Target, the ATP synthase epsilon chain from a Paracoccaceae bacterium: MHFDLVSPEKSVASIEVDAVDLPGVEGDMTAMDGHLPMLTSLRPGFVKARVGGDETRYVVAGGFVEITADSVTVLADEVFPEEEFTTPVLDDLVSRLEETASTKEMQEKDKAEKRLGDAISLRSQISH

Starting nanobody, numbered sequentially: EVQLVESGGGLVQAGGSLRLSCVASGIIIKNRIMAWYRQPPGNERDWVATITARGTLYADSVKGRFTVSRDNAKNTLYLQMNSLEPEDTATYYCWDYEYLIWGQGTLVTVSS

This is the structural model for those sequences.
Amino acid sequence: MHFDLVSPEKSVASIEVDAVDLPGVEGDMTAMDGHLPMLTSLRPGFVKARVGGDETRYVVAGGFVEITADSVTVLADEVFPEEEFTTPVLDDLVSRLEETASTKEMQEKDKAEKRLGDAISLRSQISH
Amino acid sequence: EVQLVESGGGLVQAGGSLRLSCVASGIIIKNRIMAWYRQPPGNERDWVATITARGTLYADSVKGRFTVSRDNAKNTLYLQMNSLEPEDTATYYCWDYEYLIWGQGTLVTVSS
Repeated sequence: MHFDLVSPEKSVASIEVDAVDLPGVEGDMTAMDGHLPMLTSLRPGFVKARVGGDETRYVVAGGFVEITADSVTVLADEVFPEEEFTTPVLDDLVSRLEETASTKEMQEKDKAEKRLGDAISLRSQISH
Repeated sequence: EVQLVESGGGLVQAGGSLRLSCVASGIIIKNRIMAWYRQPPGNERDWVATITARGTLYADSVKGRFTVSRDNAKNTLYLQMNSLEPEDTATYYCWDYEYLIWGQGTLVTVSS
């Protein structure tokens, strides 16, 4: 299965994988060969590409994914390889999301606060 | 050689409508992943909408008001913007997933 991970400025990964774990807005999911076609949004979280016994992890700050029978394409607003997603990087992301939530009202504020909460929850998963 | 050219921006009253166009050359837009982004004055660029072979996705702030579509015969991507608000004021950019390329942008100003 072909996996592409792309931000607006660059291609971060373009590799063949066995499976991809995705932080879907409606719940965590796994894409594999023969997955039903799907297009959905992603919340801040980890995208995990698995090849054999190995796993490569990326943090996305939101985005979307298109899944076909033989491909997974993630377009992320921001992408960080796991080793680059440090406490200062997370703190900066959280600060920007807090500012965004403060400028929203009603339903838009609720959604911005949920996105903020998802980003804050990553703090317990940072290895550096 | 791949080029995206946005047009259709301008000044519009709150509650009004505009349709933006993005003419592509050097690629065929049919079934491609393409997107609209916007950059409000003094702010970072925000995602607006994406079109794929399978469907469309929208930012929550524009859902129900904006519609992305394409005309394959004219090799043109569109963004129909309805019920415009002052917060929609921004330079709007067309974007292509494969080449990671932007147009030069078209300015939309929504007055209250």

Every structure and binding effect described here is a computational prediction, not a measurement.

## Candidate 1: L100Y

L100Y is predicted to weaken binding to the target. It replaces a leucine in the nanobody's CDR3 with a larger, aromatic side chain. Neither version can be placed reliably on the target, so contacts cannot explain the loss. The starting sequence remains the working design.

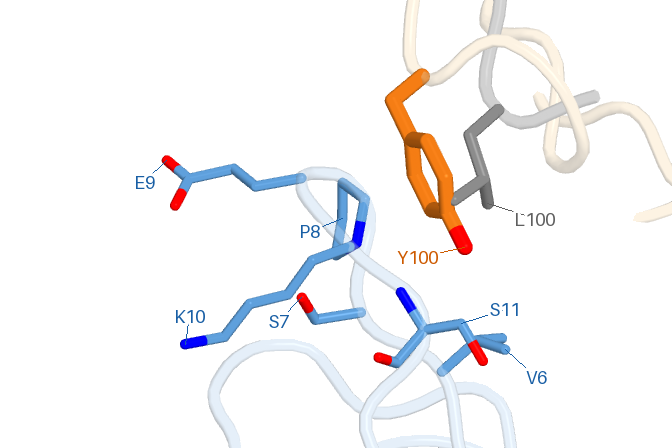
L100Y beside target residues Val6 to Ser11, with the old side chain in gray, the new one in orange and the target's residues in blue. Each close-up shows one of several predicted models, with close polar atoms joined by dashes; the text goes by what most predictions agree on, which may be fewer bonds.

## Candidate 2: I33V/T50M

For predicted binding to the target, I33V/T50M is detrimental. CDR1 loses a methyl group at position 33, while CDR2 gains a long, flexible side chain at position 50. The binding mode stays uncertain and the two effects cannot be separated. Neither mutation is kept.

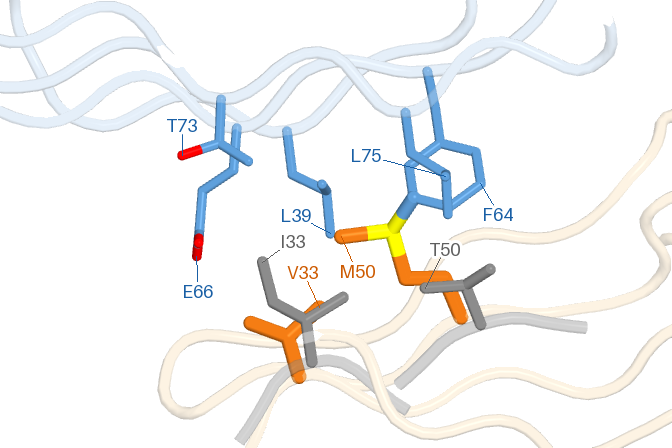
I33V/T50M with target residues Leu39, Phe64, Glu66, Thr73 and Leu75.

## Candidate 3: L57Y

When L57Y is introduced into the working design, modelled binding to the target declines. There is no dependable model of the complex with either residue at this CDR2 position, so the cause is unclear. The nanobody keeps Leu57.

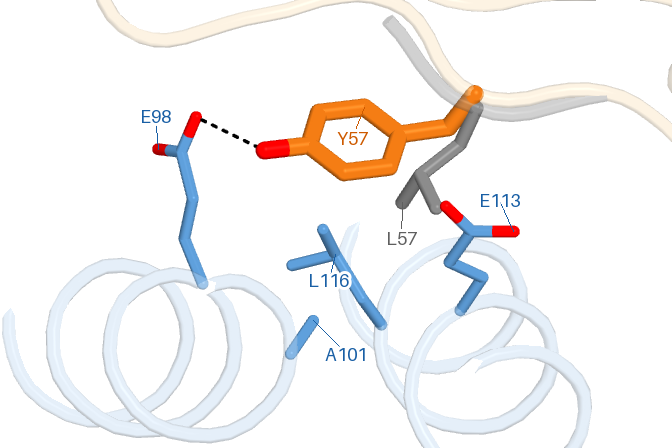
L57Y, with the old binder laid onto the new pose, near target residues Glu98, Ala101, Glu113 and Leu116.

## Candidate 4: R54Y

Note: R54Y is expected to strengthen the complex with the target. The nanobody, previously without a well-defined placement, now settles with Tyr54 of CDR2 against target Pro37, Glu66 and Thr68. Aromatic rings pack well against proline, which may help anchor the loop in this sequence context. R54Y enters the working design.

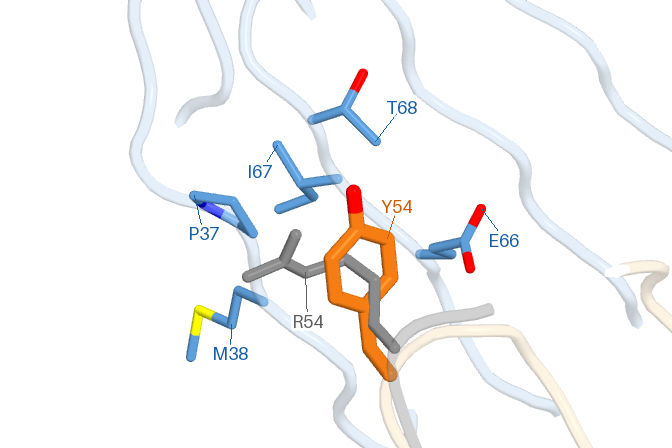
R54Y with target residues Pro37, Met38, Glu66, Ile67 and Thr68.

## Candidate 5: I33Y/Y97G

I33Y/Y97G greatly weakens predicted binding to the target. In the working design, Ile33 rests against target Glu66, Thr73 and Leu75. Tyr97 of CDR3 meets target Val6, Thr73 and Leu75 and hydrogen-bonds to Asp4. The mutant no longer has a reliable placement. A ring at 33 may crowd this patch while glycine at 97 strips away packing, but either could be responsible. Both are dropped.

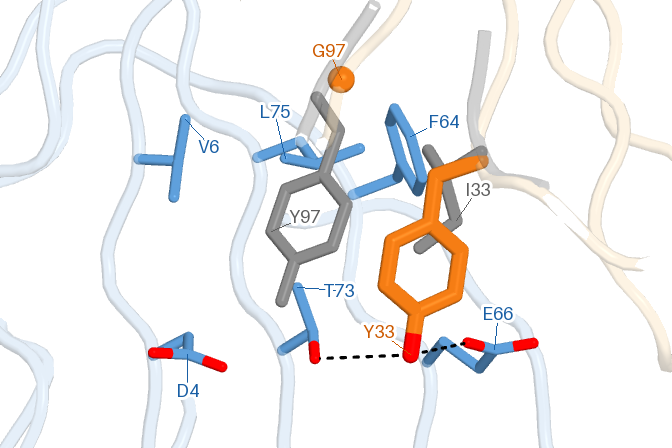
I33Y/Y97G with target residues Asp4, Val6, Glu66, Thr73 and Leu75.

## Candidate 6: T56S

For computed binding to the target, T56S is about neutral. Threonine and serine at this CDR2 position both only graze target Leu39, so the methyl group probably matters little. A close approach of like charges, nanobody Lys63 and target Lys111, disappears without evident benefit. Thr56 stays.

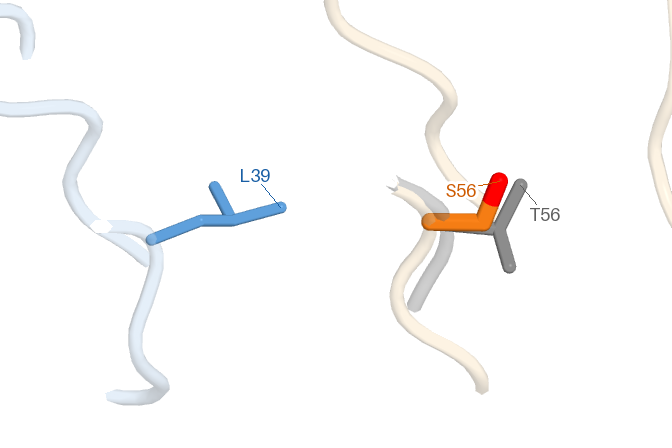
T56S beside target Leu39.

## Candidate 7: A53G

When A53G is introduced into the working design, predicted binding holds steady. Ala53 in CDR2 hardly reaches target Glu66, whereas Gly53 forms a backbone hydrogen bond to it. The added flexibility of glycine may offset that bond. The working design retains Ala53.

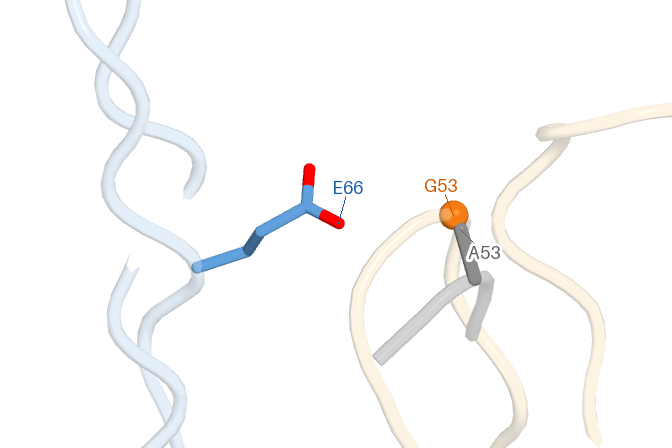
A53G beside target Glu66.

## Candidate 8: T50V/W95Y

Note: T50V/W95Y is expected to leave the strength of the complex essentially unchanged. Nanobody Val50 keeps threonine's contact with target Phe64 and adds Leu39. In CDR3, Tyr95 preserves tryptophan's packing against target Pro8 and Leu75 and its hydrogen bond to the Pro8 backbone, but loses Val6. Nanobody Ile33 also parts from target Leu75, and nanobody Tyr37 from target Pro8. Gains and losses may cancel, and neither mutation is adopted.

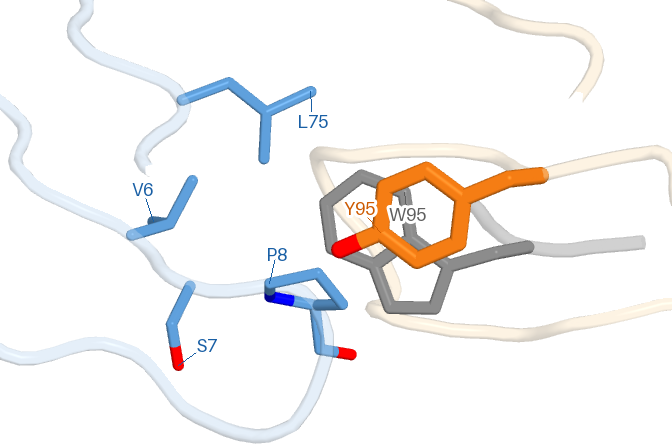
W95Y with target residues Val6, Ser7, Pro8 and Leu75.

## Candidate 9: Y97L

Y97L strengthens modelled binding to the target. Nanobody Leu97 still lies against target Val6 and Thr73, but gives up tyrosine's hydrogen bond to Asp4 and its contact with Leu75. Nanobody Ile33 loses target Leu75 as well. Since contacts are only lost, they do not explain the gain, although a smaller nonpolar side chain may fit these strands with less strain. Y97L joins R54Y in the working design.

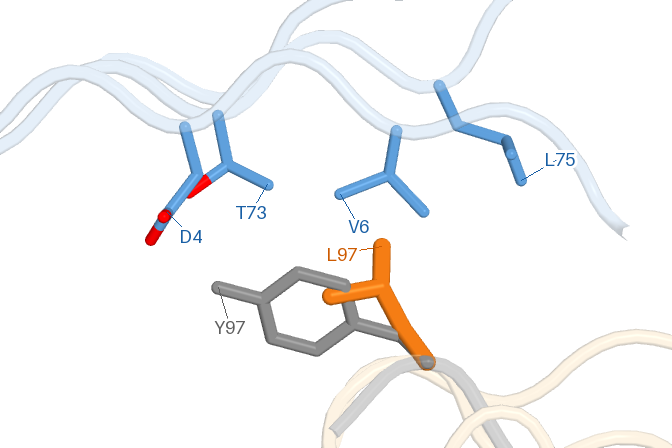
Y97L with target residues Asp4, Val6, Thr73 and Leu75.

## Candidate 10: Y54D/G55M/L100I

For predicted binding to the target, Y54D/G55M/L100I is strongly detrimental. Nanobody Asp54 makes no lasting contact, where tyrosine covers target Pro37, Glu66 and Thr68. The other mutations add packing. Position 55 goes from skimming target Leu39 to lying against Met38, Leu39 and Glu66, and position 100 extends from target Lys10 to Val6, Glu9 and Ser11.

A plausible cause is the short, acidic Asp54, which loses packing and may be repelled by target Glu66, but its effect is not isolated. None of these mutations is kept.

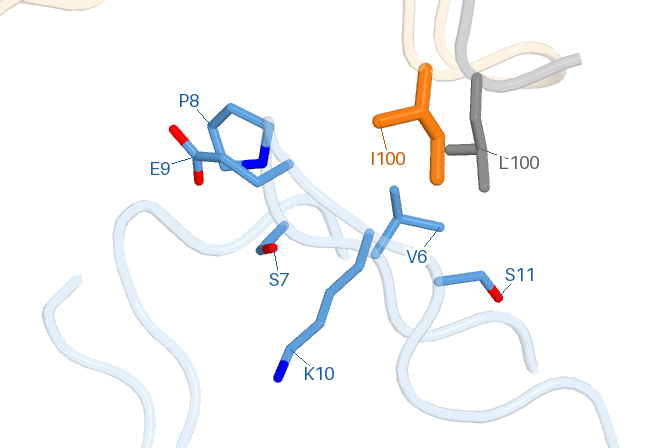
L100I alongside target residues Val6 to Ser11.

## Candidate 11: T50A/Y54L/L97K

When T50A/Y54L/L97K is introduced into the working design, computed binding improves. Nanobody Ala50 still touches target Phe64 despite its smaller size. Leu54 keeps target Pro37 and Glu66 and exchanges Thr68 for Met38, a good chemical match for leucine. Lys97 keeps target Val6, loses Thr73 and forms a salt bridge with Asp4. Elsewhere, nanobody Leu100 gains target Ser11, and nanobody Trp95 loses target Val6.

The nonpolar fit of CDR2 and the new charge pair could each contribute. All three mutations are carried forward.

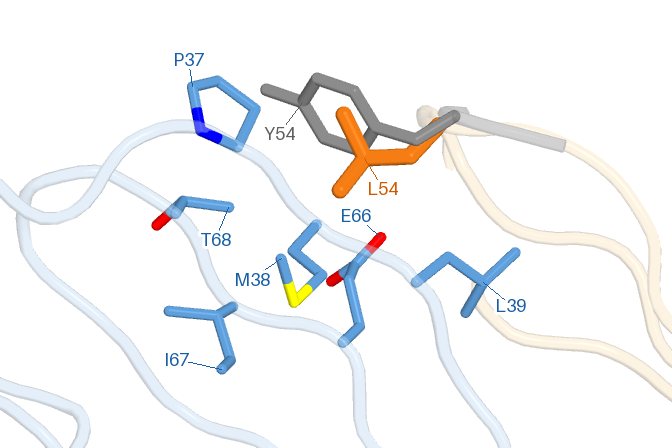
Y54L with target residues Pro37 to Leu39 and Glu66 to Thr68.

## Candidate 12: L57E

Note: L57E is expected to weaken the complex with the target. Like leucine, Glu57 sits against target Leu39 and Phe64, and it adds a hydrogen bond to Ser41. Nanobody Thr52 gains target Phe64, but framework Asp60 loses its salt bridge to target Lys111, and nanobody Leu100 loses target Ser11. The new bond probably cannot repay both the broken salt bridge and the cost of a carboxylate beside nonpolar residues. Leu57 stays.

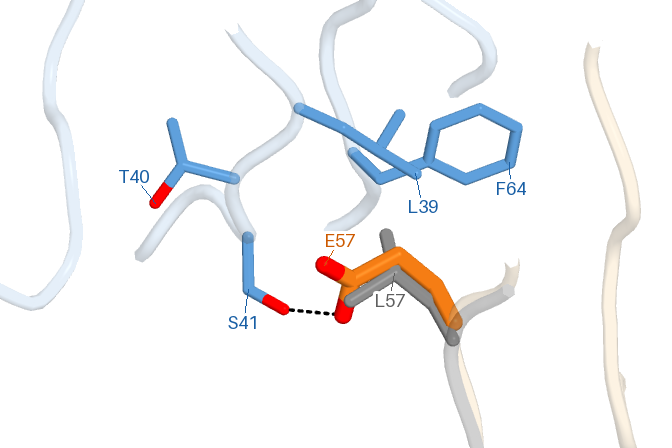
L57E with target residues Leu39, Thr40, Ser41 and Phe64.

## Candidate 13: L57K

L57K leaves predicted binding to the target about unchanged. Lys57 maintains the contacts with target Leu39 and Phe64 and adds Thr40, while nanobody Thr52 shifts its packing from target Glu66 to Phe64. Lysine's long hydrocarbon stem may stand in for leucine while holding its charge clear, which is harder for the shorter glutamate. The mutation is not adopted.

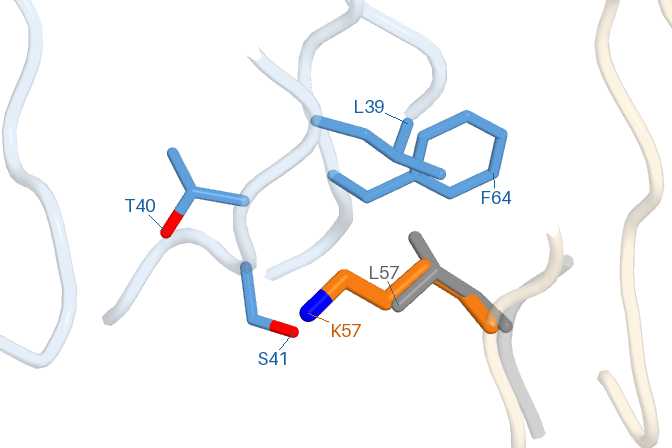
L57K with target residues Leu39, Thr40, Ser41 and Phe64.

## Candidate 14: L54R/K97L/L100I

For modelled binding to the target, L54R/K97L/L100I is roughly neutral. Nanobody Arg54 keeps target Pro37 and Glu66, loses Met38 and makes a backbone hydrogen bond to Glu66. Leu97 trades the salt bridge with target Asp4 for contact with Thr73. Ile100 adds target Val6 and Glu9, and nanobody Trp95 regains Val6.

Arginine, the starting residue at 54, is thus compatible with the interface in this context, although the other mutations may mask a cost. The working design is unchanged.

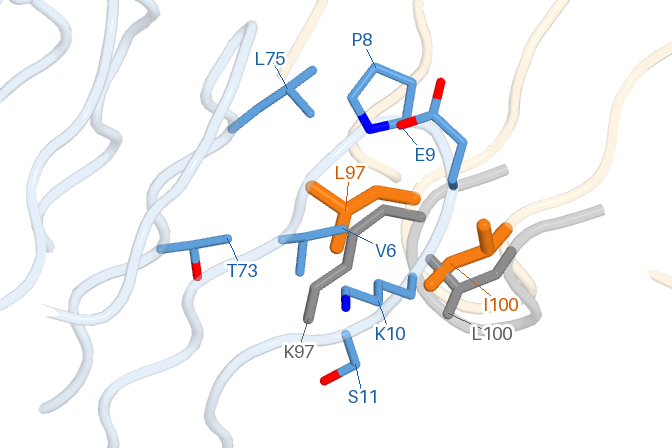
K97L/L100I with target residues Val6, Glu9, Lys10, Ser11 and Thr73.

## Candidate 15: L57I/K97L

When L57I/K97L is introduced into the working design, predicted binding improves. Nanobody Ile57 retains target Leu39 and Phe64 and extends to Thr40 and Ser41. Leu97 again lies against target Val6 and Thr73, without the salt bridge to Asp4. Nanobody Trp95 recovers target Val6, while nanobody Leu100 loses target Ser11.

Isoleucine branches closer to the backbone and may follow the target strand more snugly. K97L also appears in the neutral candidate 14, which points toward L57I without isolating it. Both mutations are carried forward.

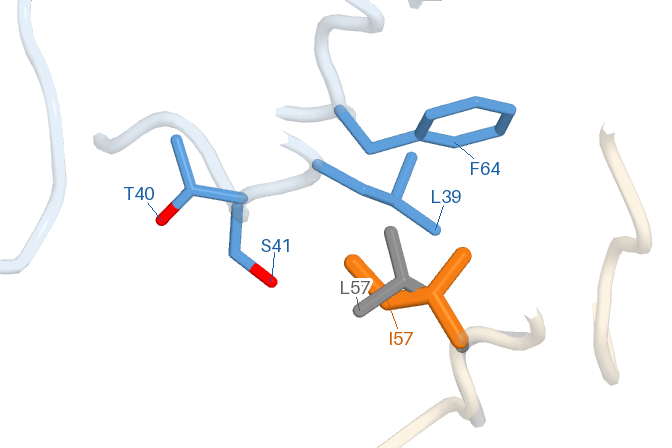
L57I with target residues Leu39, Thr40, Ser41 and Phe64.

## Candidate 16: L54G/L100T

Note: L54G/L100T is expected to weaken the complex with the target. Nanobody Gly54 makes a backbone hydrogen bond to target Glu66, but leucine's packing against Pro37, Met38 and Glu66 is gone. Thr100 keeps target Lys10 and adds Glu9. The missing side chain at 54 is a likely cause, though a more polar residue at 100 may share the cost. Both mutations are dropped.

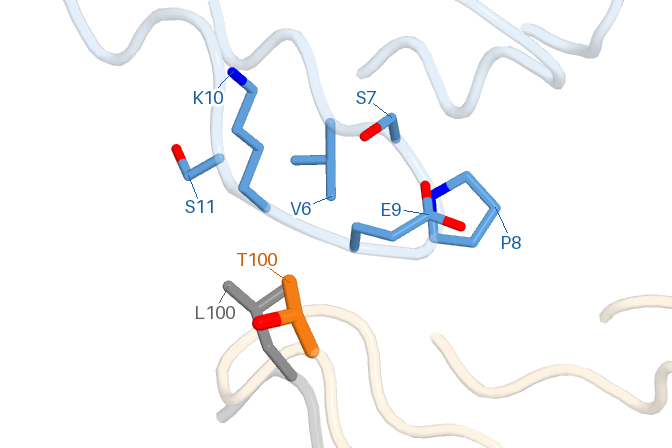
L100T alongside target residues Val6 to Ser11.

## Candidate 17: L54Q/G55R/I57L

L54Q/G55R/I57L sharply weakens computed binding to the target. In the working design, Leu54 and Ile57 together cover target Pro37 to Ser41, Phe64 and Glu66, while Gly55 just brushes target Leu39. The mutant's placement is too uncertain to read contacts from. Added polarity at 54, bulk and charge at 55, and the reversal at 57 could each disturb the fit of CDR2. None is kept.

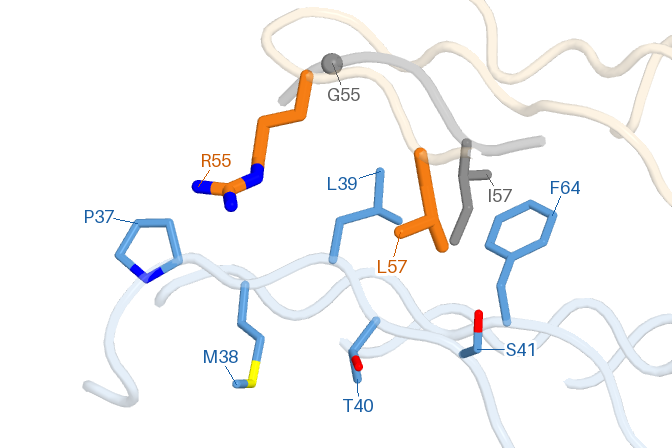
G55R/I57L with target residues Pro37 to Ser41 and Phe64.

## Candidate 18: A50T/L97Y

For predicted binding to the target, A50T/L97Y is highly detrimental. Both mutations restore starting residues, and their own contacts look harmless: Thr50 still meets target Phe64, and Tyr97 adds target Leu75 to Val6 and Thr73. The losses lie elsewhere, as nanobody Trp47, Thr52 and Ile57 stop packing against target Phe64, Glu66 and Ser41, respectively. The larger side chains may keep the rest of the surface from seating closely. Ala50 and Leu97 stay.

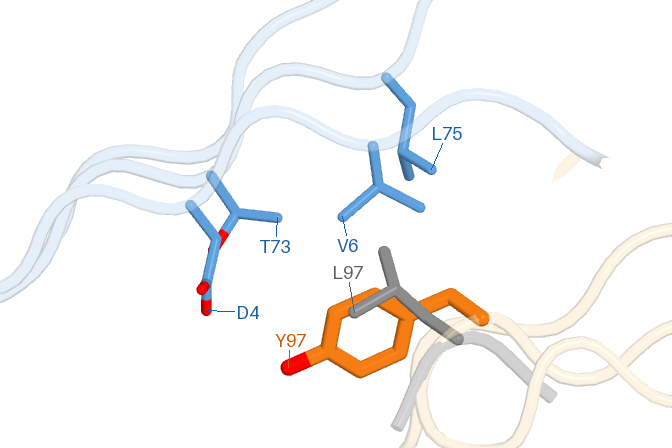
L97Y with target residues Asp4, Val6, Thr73 and Leu75.

## Candidate 19: I33D

When I33D is introduced into the working design, modelled binding declines steeply. Ile33 of CDR1 rests against target Thr73, and with aspartate in its place the nanobody has no trustworthy binding mode. A carboxylate here probably removes nonpolar packing and may be repelled by nearby target Glu66. Ile33 is retained.

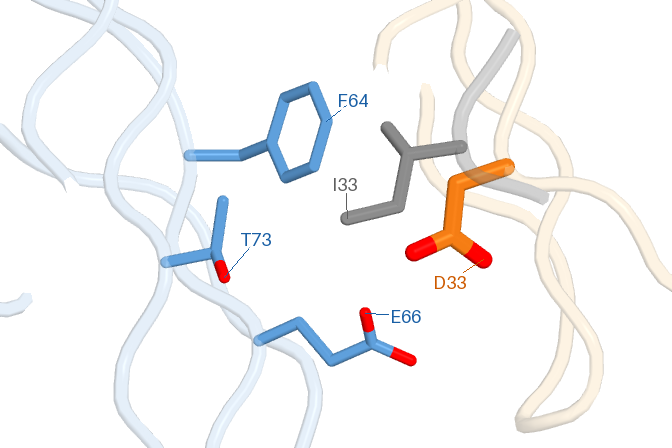
I33D with target residues Phe64, Glu66 and Thr73.

## The final design

The best design overall is candidate 15, which differs from the start by T50A/R54L/L57I/Y97L. Its predicted binding is far better than that of the starting nanobody, and its interface is modelled with confidence.

Final sequence: EVQLVESGGGLVQAGGSLRLSCVASGIIIKNRIMAWYRQPPGNERDWVAAITALGTIYADSVKGRFTVSRDNAKNTLYLQMNSLEPEDTATYYCWDLEYLIWGQGTLVTVSS

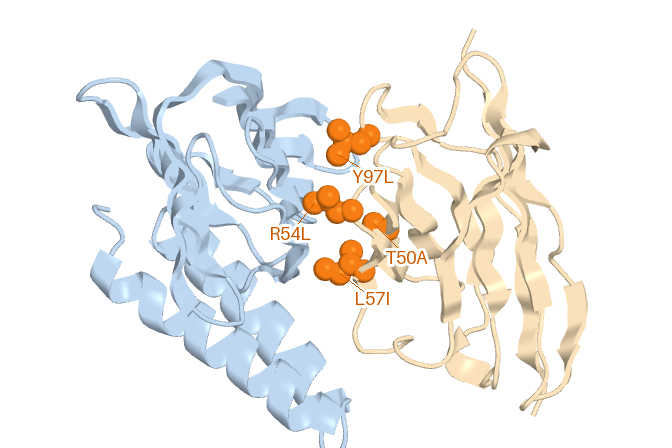
The whole final complex, with the target in pale blue, the binder in pale orange and the side chains that differ from the start as orange spheres.

## What the target wants from a binder

The predictions favor a largely nonpolar surface of moderately sized side chains. In CDR2, that means a small Ala50 against target Phe64, Leu54 over target Pro37, Met38 and Glu66, and a branched Ile57 along target Leu39 to Ser41 and Phe64. Each arrives together with other mutations, so their individual shares are uncertain. Position 54 appears to need enough side chain to reach target Pro37, which tyrosine and, in one context, arginine also supply. Nanobody Thr52 adds a hydrogen bond to target Glu66.

Ile33 in CDR1 and Leu97 in CDR3 provide aliphatic packing against target Thr73, with Leu97 also meeting target Val6. Lysine is workable at 97, but its salt bridge appears dispensable. The nanobody's aromatic Tyr37, Trp95 and Trp102 gather around target Pro8, and Trp95 hydrogen-bonds to its backbone. Nanobody Trp47, Asp60 and Leu100 complete the interface at target Phe64, Lys111 and Lys10, respectively.

The predictions disfavor acidic residues at nanobody positions 33 and 57, and tyrosine in place of leucine at 97. Combined mutations also argue, less firmly, against aspartate, glycine or glutamine at 54 and large side chains at 55. An added hydrogen bond or a wider footprint is not enough to improve predicted binding when it comes at the expense of the existing fit.